Redesigning a minibinder for an Acinetobacter DUF6968 protein

A lysine stands out at this site, a charged side chain on a helix otherwise rich in hydrophobic residues and threonines, flanked by strands and loops. The target is a DUF6968 family protein from Acinetobacter, possibly just one domain, and the binder is a 93-residue helical minibinder. All structures and binding effects here are computed, and none has been tested experimentally.

Target: MENYVATREYELNTDKKITVYLGKPYLFKGDYRCDLEIVGFEEKIESYAMGIDSIQAIFLALTKIGTLLYTSEDYKNGKLTLYESSNLDIPYPSSIADLVKK

Starting binder: QKLSESKEEKKRRLLRQALEDLREEIDASDPDSEQSKKMKALIEKMIKSVDKKKASKEDIESFYEAAKSYGKEKGNREFLAILFQMHLQVFFQ

Modelled complex:
């Protein structure tokens, strides 16, 4: 992602990395769009969130990143960490709270 | 002309967009199974209800639970991610 406003690296299996990118929100057909990218899984994930304003679009994009990370097989198998912790320090919807390890 | 578009009008448009995205995700993953055909029919019914301004909170919640069960059964993470965003937008934003 060339025009990202935020990025973070997660540890994958001690020797690889997962990099997340958050795009600058922009007006798309009357609503705000925030693009997101996750690089380092077998396939690159490119997606987005829509919001009624730019703050909501950012928030929803962050929670979508959280959903995609916490529901991954690598997270389930203990291979995805942030500073060696299973706490990925990113928002997620309450519907997946049971997947989040201590 | 929609200079002062209401929050509810924006939420309805975004709900409709999310429903279309769910349908597109089914078409990209498993379009022809019996469960997928039934889920697409529920999506189409919900889109029609949204377009007629008749989608109650109860209707949306019932749809959400059915769609969540479908997404979990298929193991479709993208479908679930779209669905969770839709739910957050409708009920908590």
């Amino acid at each position: 992602m060339e025009n990202y406003v935020a990025t973070r690296e997660y540890e994958l299996n001690t020797d690889k990395k997962i990099t997340v990118y958050l795009g600058k929100p922009y007006l798309f057909k009357g609503d705000y769009r925030c693009d997101l990218e996750i690089v380092g899984f077998e396939e690159k994930i490119e997606s987005y969130a829509m919001g009624i304003d730019s703050i909501q679009a950012i928030f929803l994009a962050l929670t979508k990143i959280g959903t995609l990370l916490y529901t991954s097989e690598d997270y389930k198998n203990g291979k995805l960490t942030l500073y060696e912790s299973s706490n990925l320090d990113i928002p997620y919807p309450s519907s997946i709270a049971d997947l989040v390890k201590k | 002309q929609k200079l002062s578009e209401s929050k509810e009008e924006k939420k309805r448009r975004l709900l409709r967009q999310a429903l279309e995205d769910l349908r597109e995700e089914i078409d990209a993953s498993d379009p022809d199974s019996e469960q997928s055909k039934k889920m697409k029919a529920l999506i189409e019914k919900m889109i029609k209800s949204v377009d007629k301004k008749k989608a109650s909170k109860e209707d949306i919640e019932s749809f959400y639970e059915a769609a969540k069960s479908y997404g979990k059964e298929k193991g479709n993470r993208e479908f679930l991610a779209i669905l969770f965003q839709m739910h957050l937008q409708v009920f908590f934003q």

That lysine is the target's K64. The binder's fourth helix lies along the K64 helix, its first covers the target's D31 and M50 to I52, and its third reaches the target's S95 loop. Edits are always in the binder, and each variant is compared with the baseline, the best design so far.

The first variant combines K11T, K72H and F84G. Neither lysine has a steady partner, while F84 rests against the target's T67, P93, S95 and I96. The result is a predicted gain, and all three edits enter the baseline. H72 hydrogen bonds to the target's S95 backbone and meets I96 and L99, while T11 and G84 only graze the target. The binder's Y64 adds hydrogen bonds to the same loop, though its D21 loses one to target Y48. Removing the phenyl ring may let the loop settle closer, but no edit is tested alone.

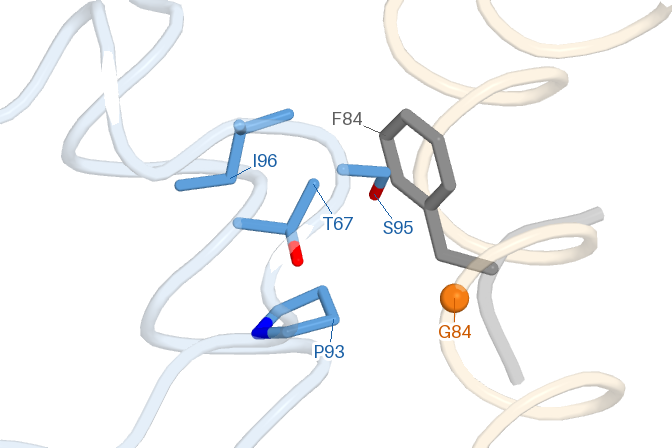
F84G near target T67, P93, S95 and I96, with the old side chain gray, the new one orange and target residues blue. These views use one predicted model apiece and draw its polar contacts as dashes; the text goes by what most predictions agree on, which may be fewer bonds.

K2L and S4N change loop residues with no steady target contact. Predicted affinity holds level, and the baseline stays. The replacements find no partners either.

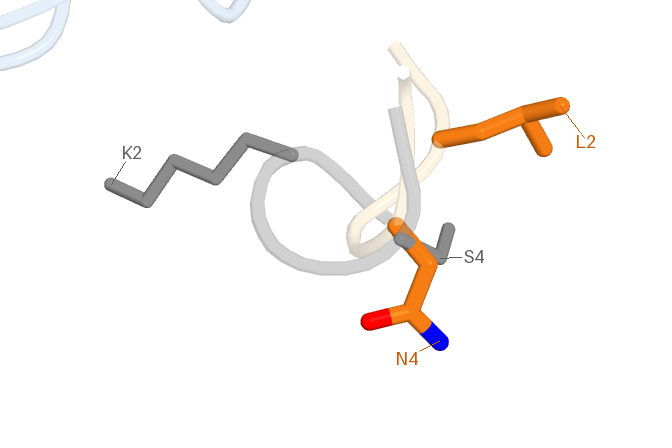
K2L and S4N, with the old binder laid onto the new pose and no target residue close enough to draw.

Next come K10F, L88E and F92M. K10 contacts the target's G30, D31 and I52, L88 lies against F59, L60, T63 and P93, and F92 touches F59. The predicted loss is large. No reliable pose emerges, so new contacts are unknown, though a carboxylate in that greasy patch is a plausible culprit.

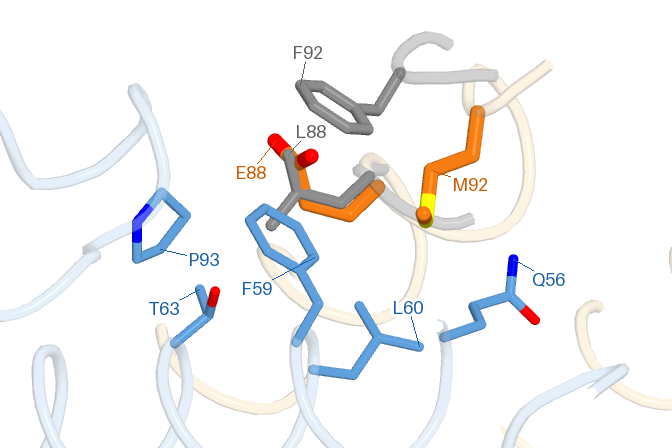
L88E and F92M near target Q56, F59, L60, T63 and P93.

K10I, L14Y and L88F revisit two of those positions and add L14, which covers the target's D31, M50, G51 and I52. This variant is predicted to bind worse. Y14 gains hydrogen bonds but leaves target M50, I10 gives up the lysine's polar contacts, and F88 keeps the leucine's partners. The binder's K7 and F92 lose contact, so the larger rings may disturb the surrounding fit.

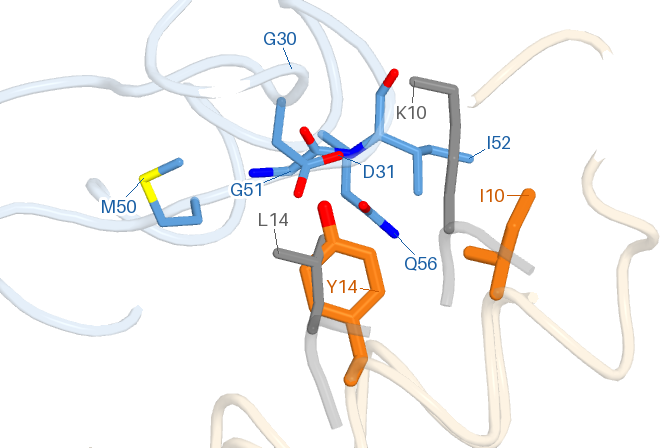
L14Y and K10I near target G30, D31, M50, G51, I52 and Q56.

Q17Y and E78M replace a glutamine with no steady partner and a glutamate salt-bridged to the target's K64. The modelled interaction gets stronger, and both edits are kept. M78 lies against target S47 and L68, Y17 brushes D31, and the binder's D21 regains its bond to target Y48. Hydrophobic packing may be worth more here than an exposed ion pair, although the credit is shared.

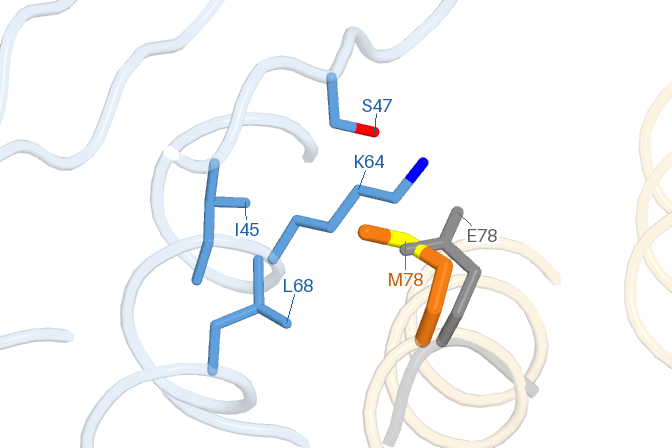
E78M near target I45, S47, K64 and L68.

In K7D, K10V and Q85H, both old lysines lean on the target's I52, and the glutamine on its L60. Predicted affinity falls sharply. Without a trustworthy pose the cause is uncertain, but removing positive charge and adding an acid near the target's D31 could be unfavorable.

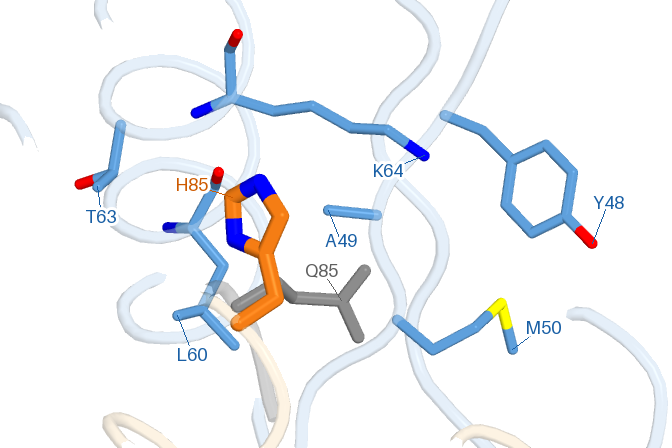
Q85H near target Y48, A49, M50, L60, T63 and K64.

L14Y returns with D21V and A81F. L14 covers the target's D31 and M50 to I52, D21 bonds to Y48, and A81 nestles against K64, T67 and L68. This is a large predicted loss, again with no dependable pose. A phenyl ring may not fit the alanine's space, and valine cannot make the aspartate's hydrogen bond.

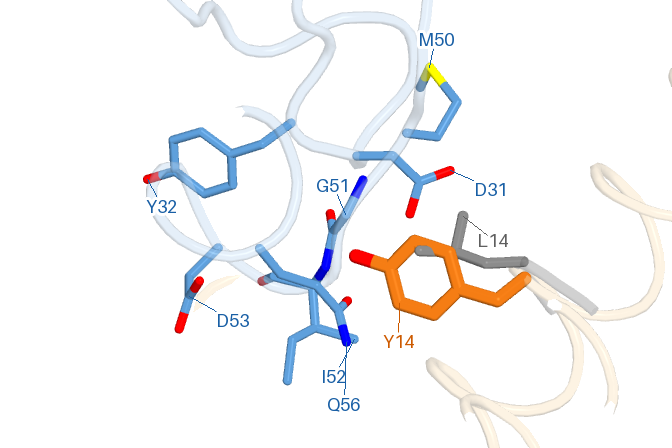
L14Y near target D31, Y32, M50, G51, I52, D53 and Q56.

Q85N shortens the glutamine lying on the target's L60 by one methylene. The variant is predicted to bind better and becomes the baseline. N85 keeps that contact and hydrogen bonds to the L60 backbone, while the binder's Q89 settles against target Q56. This edit stands alone, and the shorter amide probably suits the spacing between the helices.

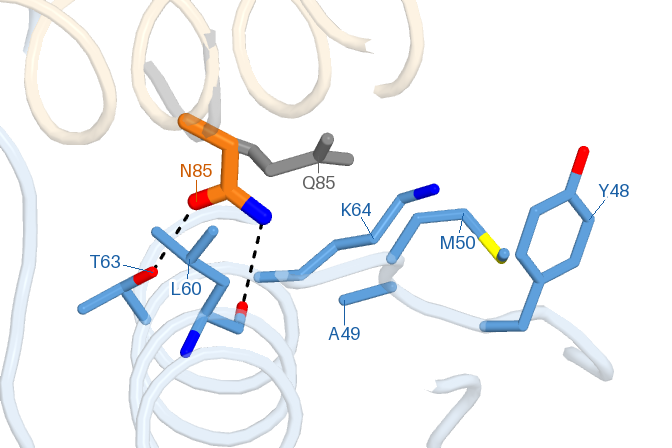
Q85N near target Y48, A49, M50, L60, T63 and K64.

L14V, M46L and N85I alter the leucine over the target's D31 and M50 to I52, a methionine away from the interface, and the asparagine bonded to target L60. The modelled interaction gets weaker. V14 no longer reaches I52, I85 packs but cannot hydrogen bond through its side chain, and the binder's Q89 lets go of target Q56. Any of these could contribute.

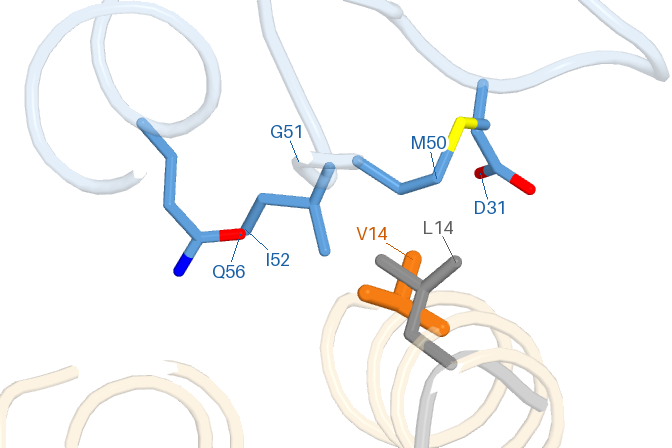
L14V near target D31, M50, G51, I52 and Q56.

K2D reverses the charge of a residue with no steady partner. Predicted binding is essentially unchanged, so the baseline stays. D2 also remains clear of the target.

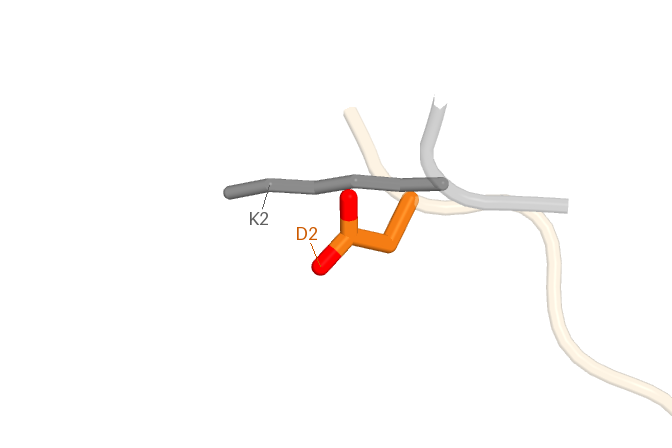
K2D, with no target residue close enough to draw.

K68V, R77S and N85E come together. The binder's K68 touches target S95, R77 bonds to the target's L68 backbone and T71, and N85 bonds to the L60 backbone. There is no clear predicted gain or loss, and nothing is kept. V68 still touches S95, S77 retains a bond to T71, and E85 reaches the target's M50 backbone and forms a salt bridge with K64. Those additions may offset contacts lost by position 77 and the binder's Y64.

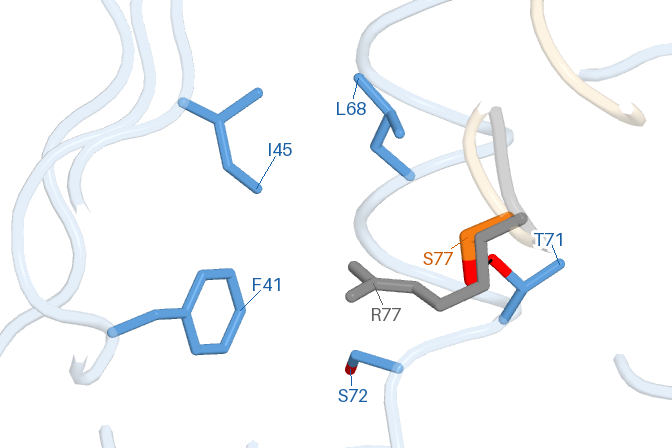
R77S near target F41, I45, L68, T71 and S72.

I82F enlarges a residue that only skims the target's K64. Predicted affinity falls. F82 now presses against K64, while the binder's Q89 loses its packing with target Q56. The ring may nudge the helix out of place, though the contacts say little.

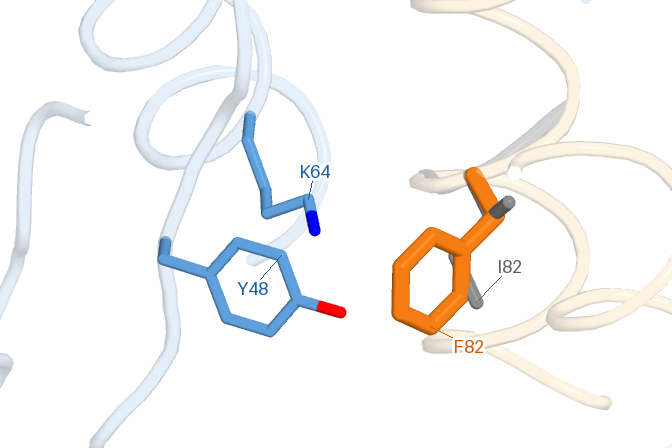
I82F near target Y48 and K64.

With A66D, R77P and Q89L, the alanine has no partner, R77 grips the target's L68, T71 and S72, and Q89 bonds to its M50 backbone and Q56. The modelled interaction stays about as strong, leaving the baseline in place. P77 merely rests on T71, L89 grazes Q56, and D66 touches nothing. The contacts don't explain why losing these hydrogen bonds costs so little.

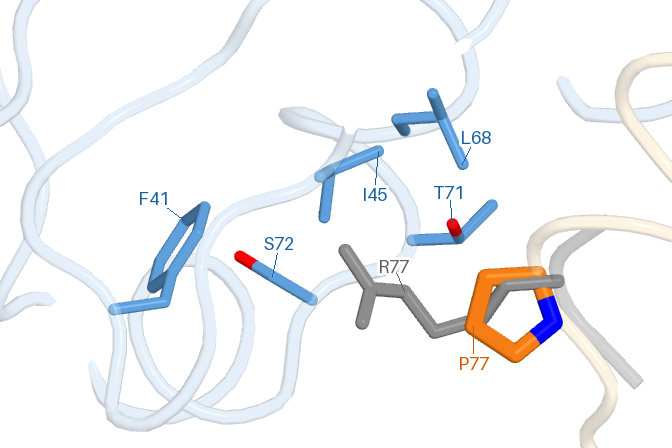
R77P near target F41, I45, L68, T71 and S72.

H72N replaces the histidine that bonds to the target's S95 backbone and touches I96 and L99. It is predicted to bind about equally well and is not adopted. N72 has no steady partner, which suggests that the histidine's contacts contribute little overall.

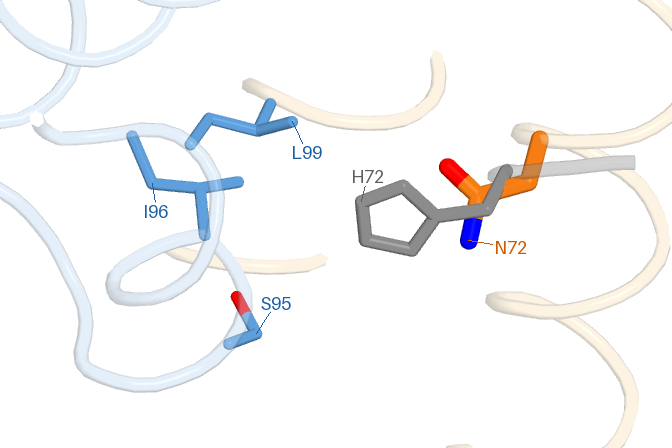
H72N near target S95, I96 and L99.

R77E, L80Q and A81G change the arginine on the target's L68, T71 and S72, the leucine on I96, and the alanine against K64, T67 and L68. The modelled interaction gets much weaker. The pose shifts, with E77 pairing with target K76, G81 drifting toward the S95 loop, and the binder's Y64 losing its hydrogen bonds. Since position 77 tolerates other replacements, lost packing at 80 and 81 is a reasonable suspect, as is the charge reversal.

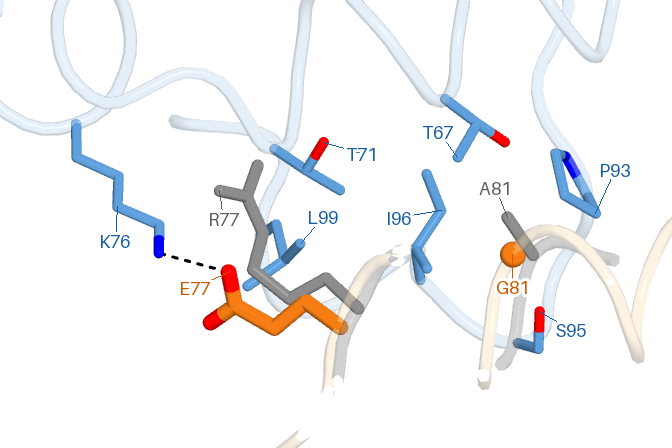
R77E and A81G near target T67, T71, K76, P93, S95, I96 and L99, with the old binder laid onto the new pose.

H72S, N85W and Q89N replace residues bonded to the target's S95, L60, and M50 and Q56, respectively. A large predicted loss follows. S72 loses contact, W85 spreads over target A49, M50 and L60 and takes a bond to the M50 backbone, and N89 hardly reaches Q56. The bulky indole may crowd this junction.

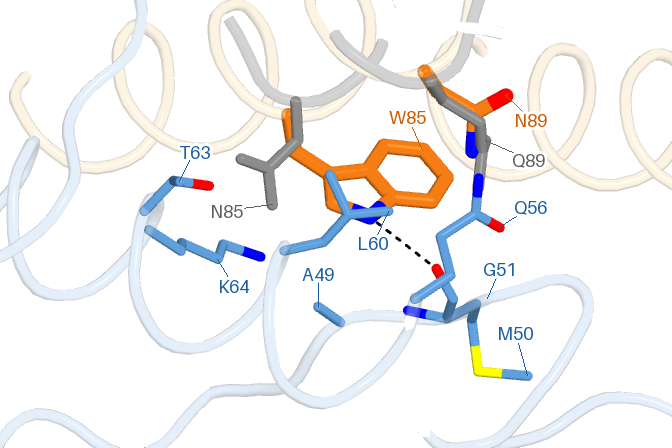
N85W and Q89N near target A49, M50, G51, Q56, L60, T63 and K64.

In Y64R, A81L and N85Q, the binder's tyrosine bonds to target S94 and S95, the alanine sits against K64, T67 and L68, and the asparagine bonds to L60. The variant is predicted to bind far worse. R64 finds no partner, L81 keeps the alanine's neighbors, and Q85 still bonds to L60 but undoes an earlier predicted gain. The binder's M78 and Q89 lose contacts, perhaps because the larger residues pry the helices apart.

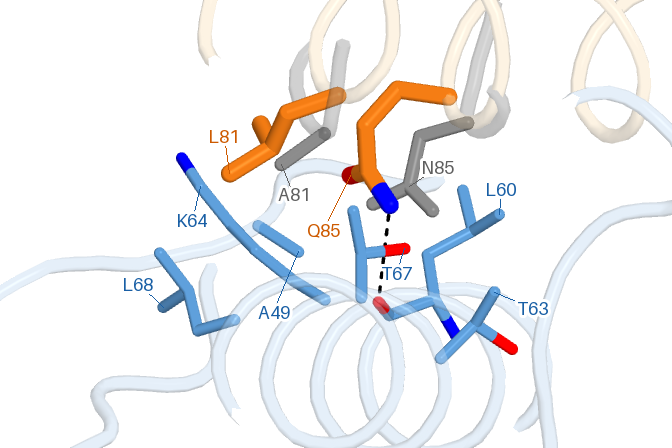
A81L and N85Q near target A49, L60, T63, K64, T67 and L68.

K2D and K68V reappear with H72K. The binder's K2 has no partner, K68 touches target S95, and H72 contacts S95, I96 and L99. Predicted affinity rises, and all three edits are kept. K72, the starting residue restored, now bonds to the S95 backbone and forms a salt bridge with the target's D98, while V68 stays on S95. That ion pair may help, but it is not isolated, and the same lysine had no steady partner at the start.

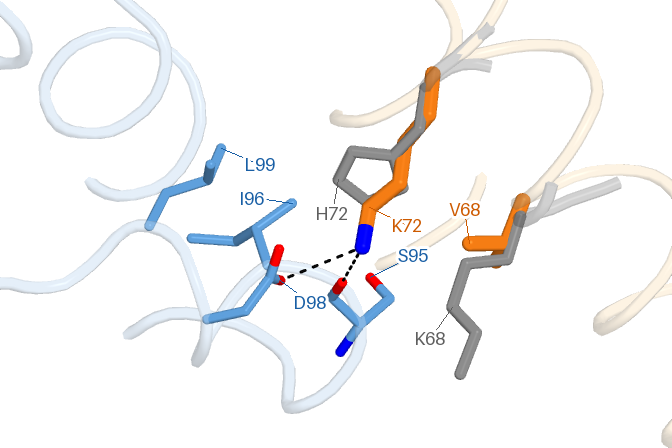
H72K and K68V near target S95, I96, D98 and L99.

This variant is the best overall and is predicted to bind far better than the start. It carries K2D, K11T, Q17Y, K68V, E78M, F84G and Q85N.

Final binder: QDLSESKEEKTRRLLRYALEDLREEIDASDPDSEQSKKMKALIEKMIKSVDKKKASKEDIESFYEAAVSYGKEKGNRMFLAILGNMHLQVFFQ

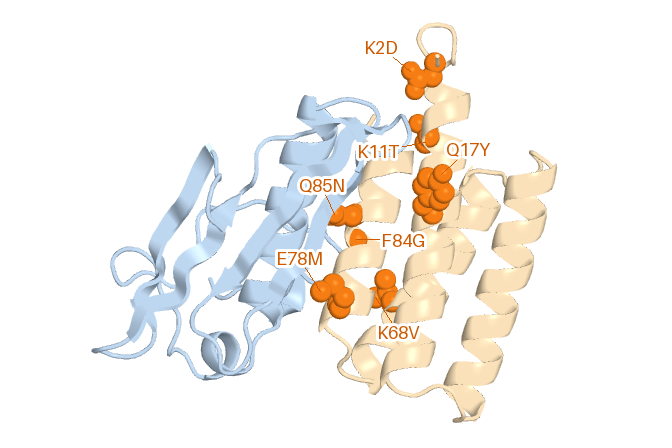
The final complex, with the target pale blue, the binder pale orange and side chains that differ from the start as orange spheres.

The predictions favor a close fit along the target's K64 helix. That means alanine at binder position 81, asparagine at 85 to bond with the target's L60 backbone, and hydrophobic L88 and F92 against target F59. Methionine at 78, facing target L68, and glycine at 84 both belong to favored combinations. On the flanks, the favored design keeps leucine at 14 over target M50 to I52, basic residues near target D31, tyrosine at 64 beside target S95, and lysine at 72 near target D98. Binder positions 2 and 4 seem indifferent, and 77 and 89 tolerate some change.

The predictions argue against extra bulk at binder positions 14, 81, 82 and 85, an acid at 88, and trimming 14 or 81. Except for position 82, those warnings come from combined edits and remain tentative.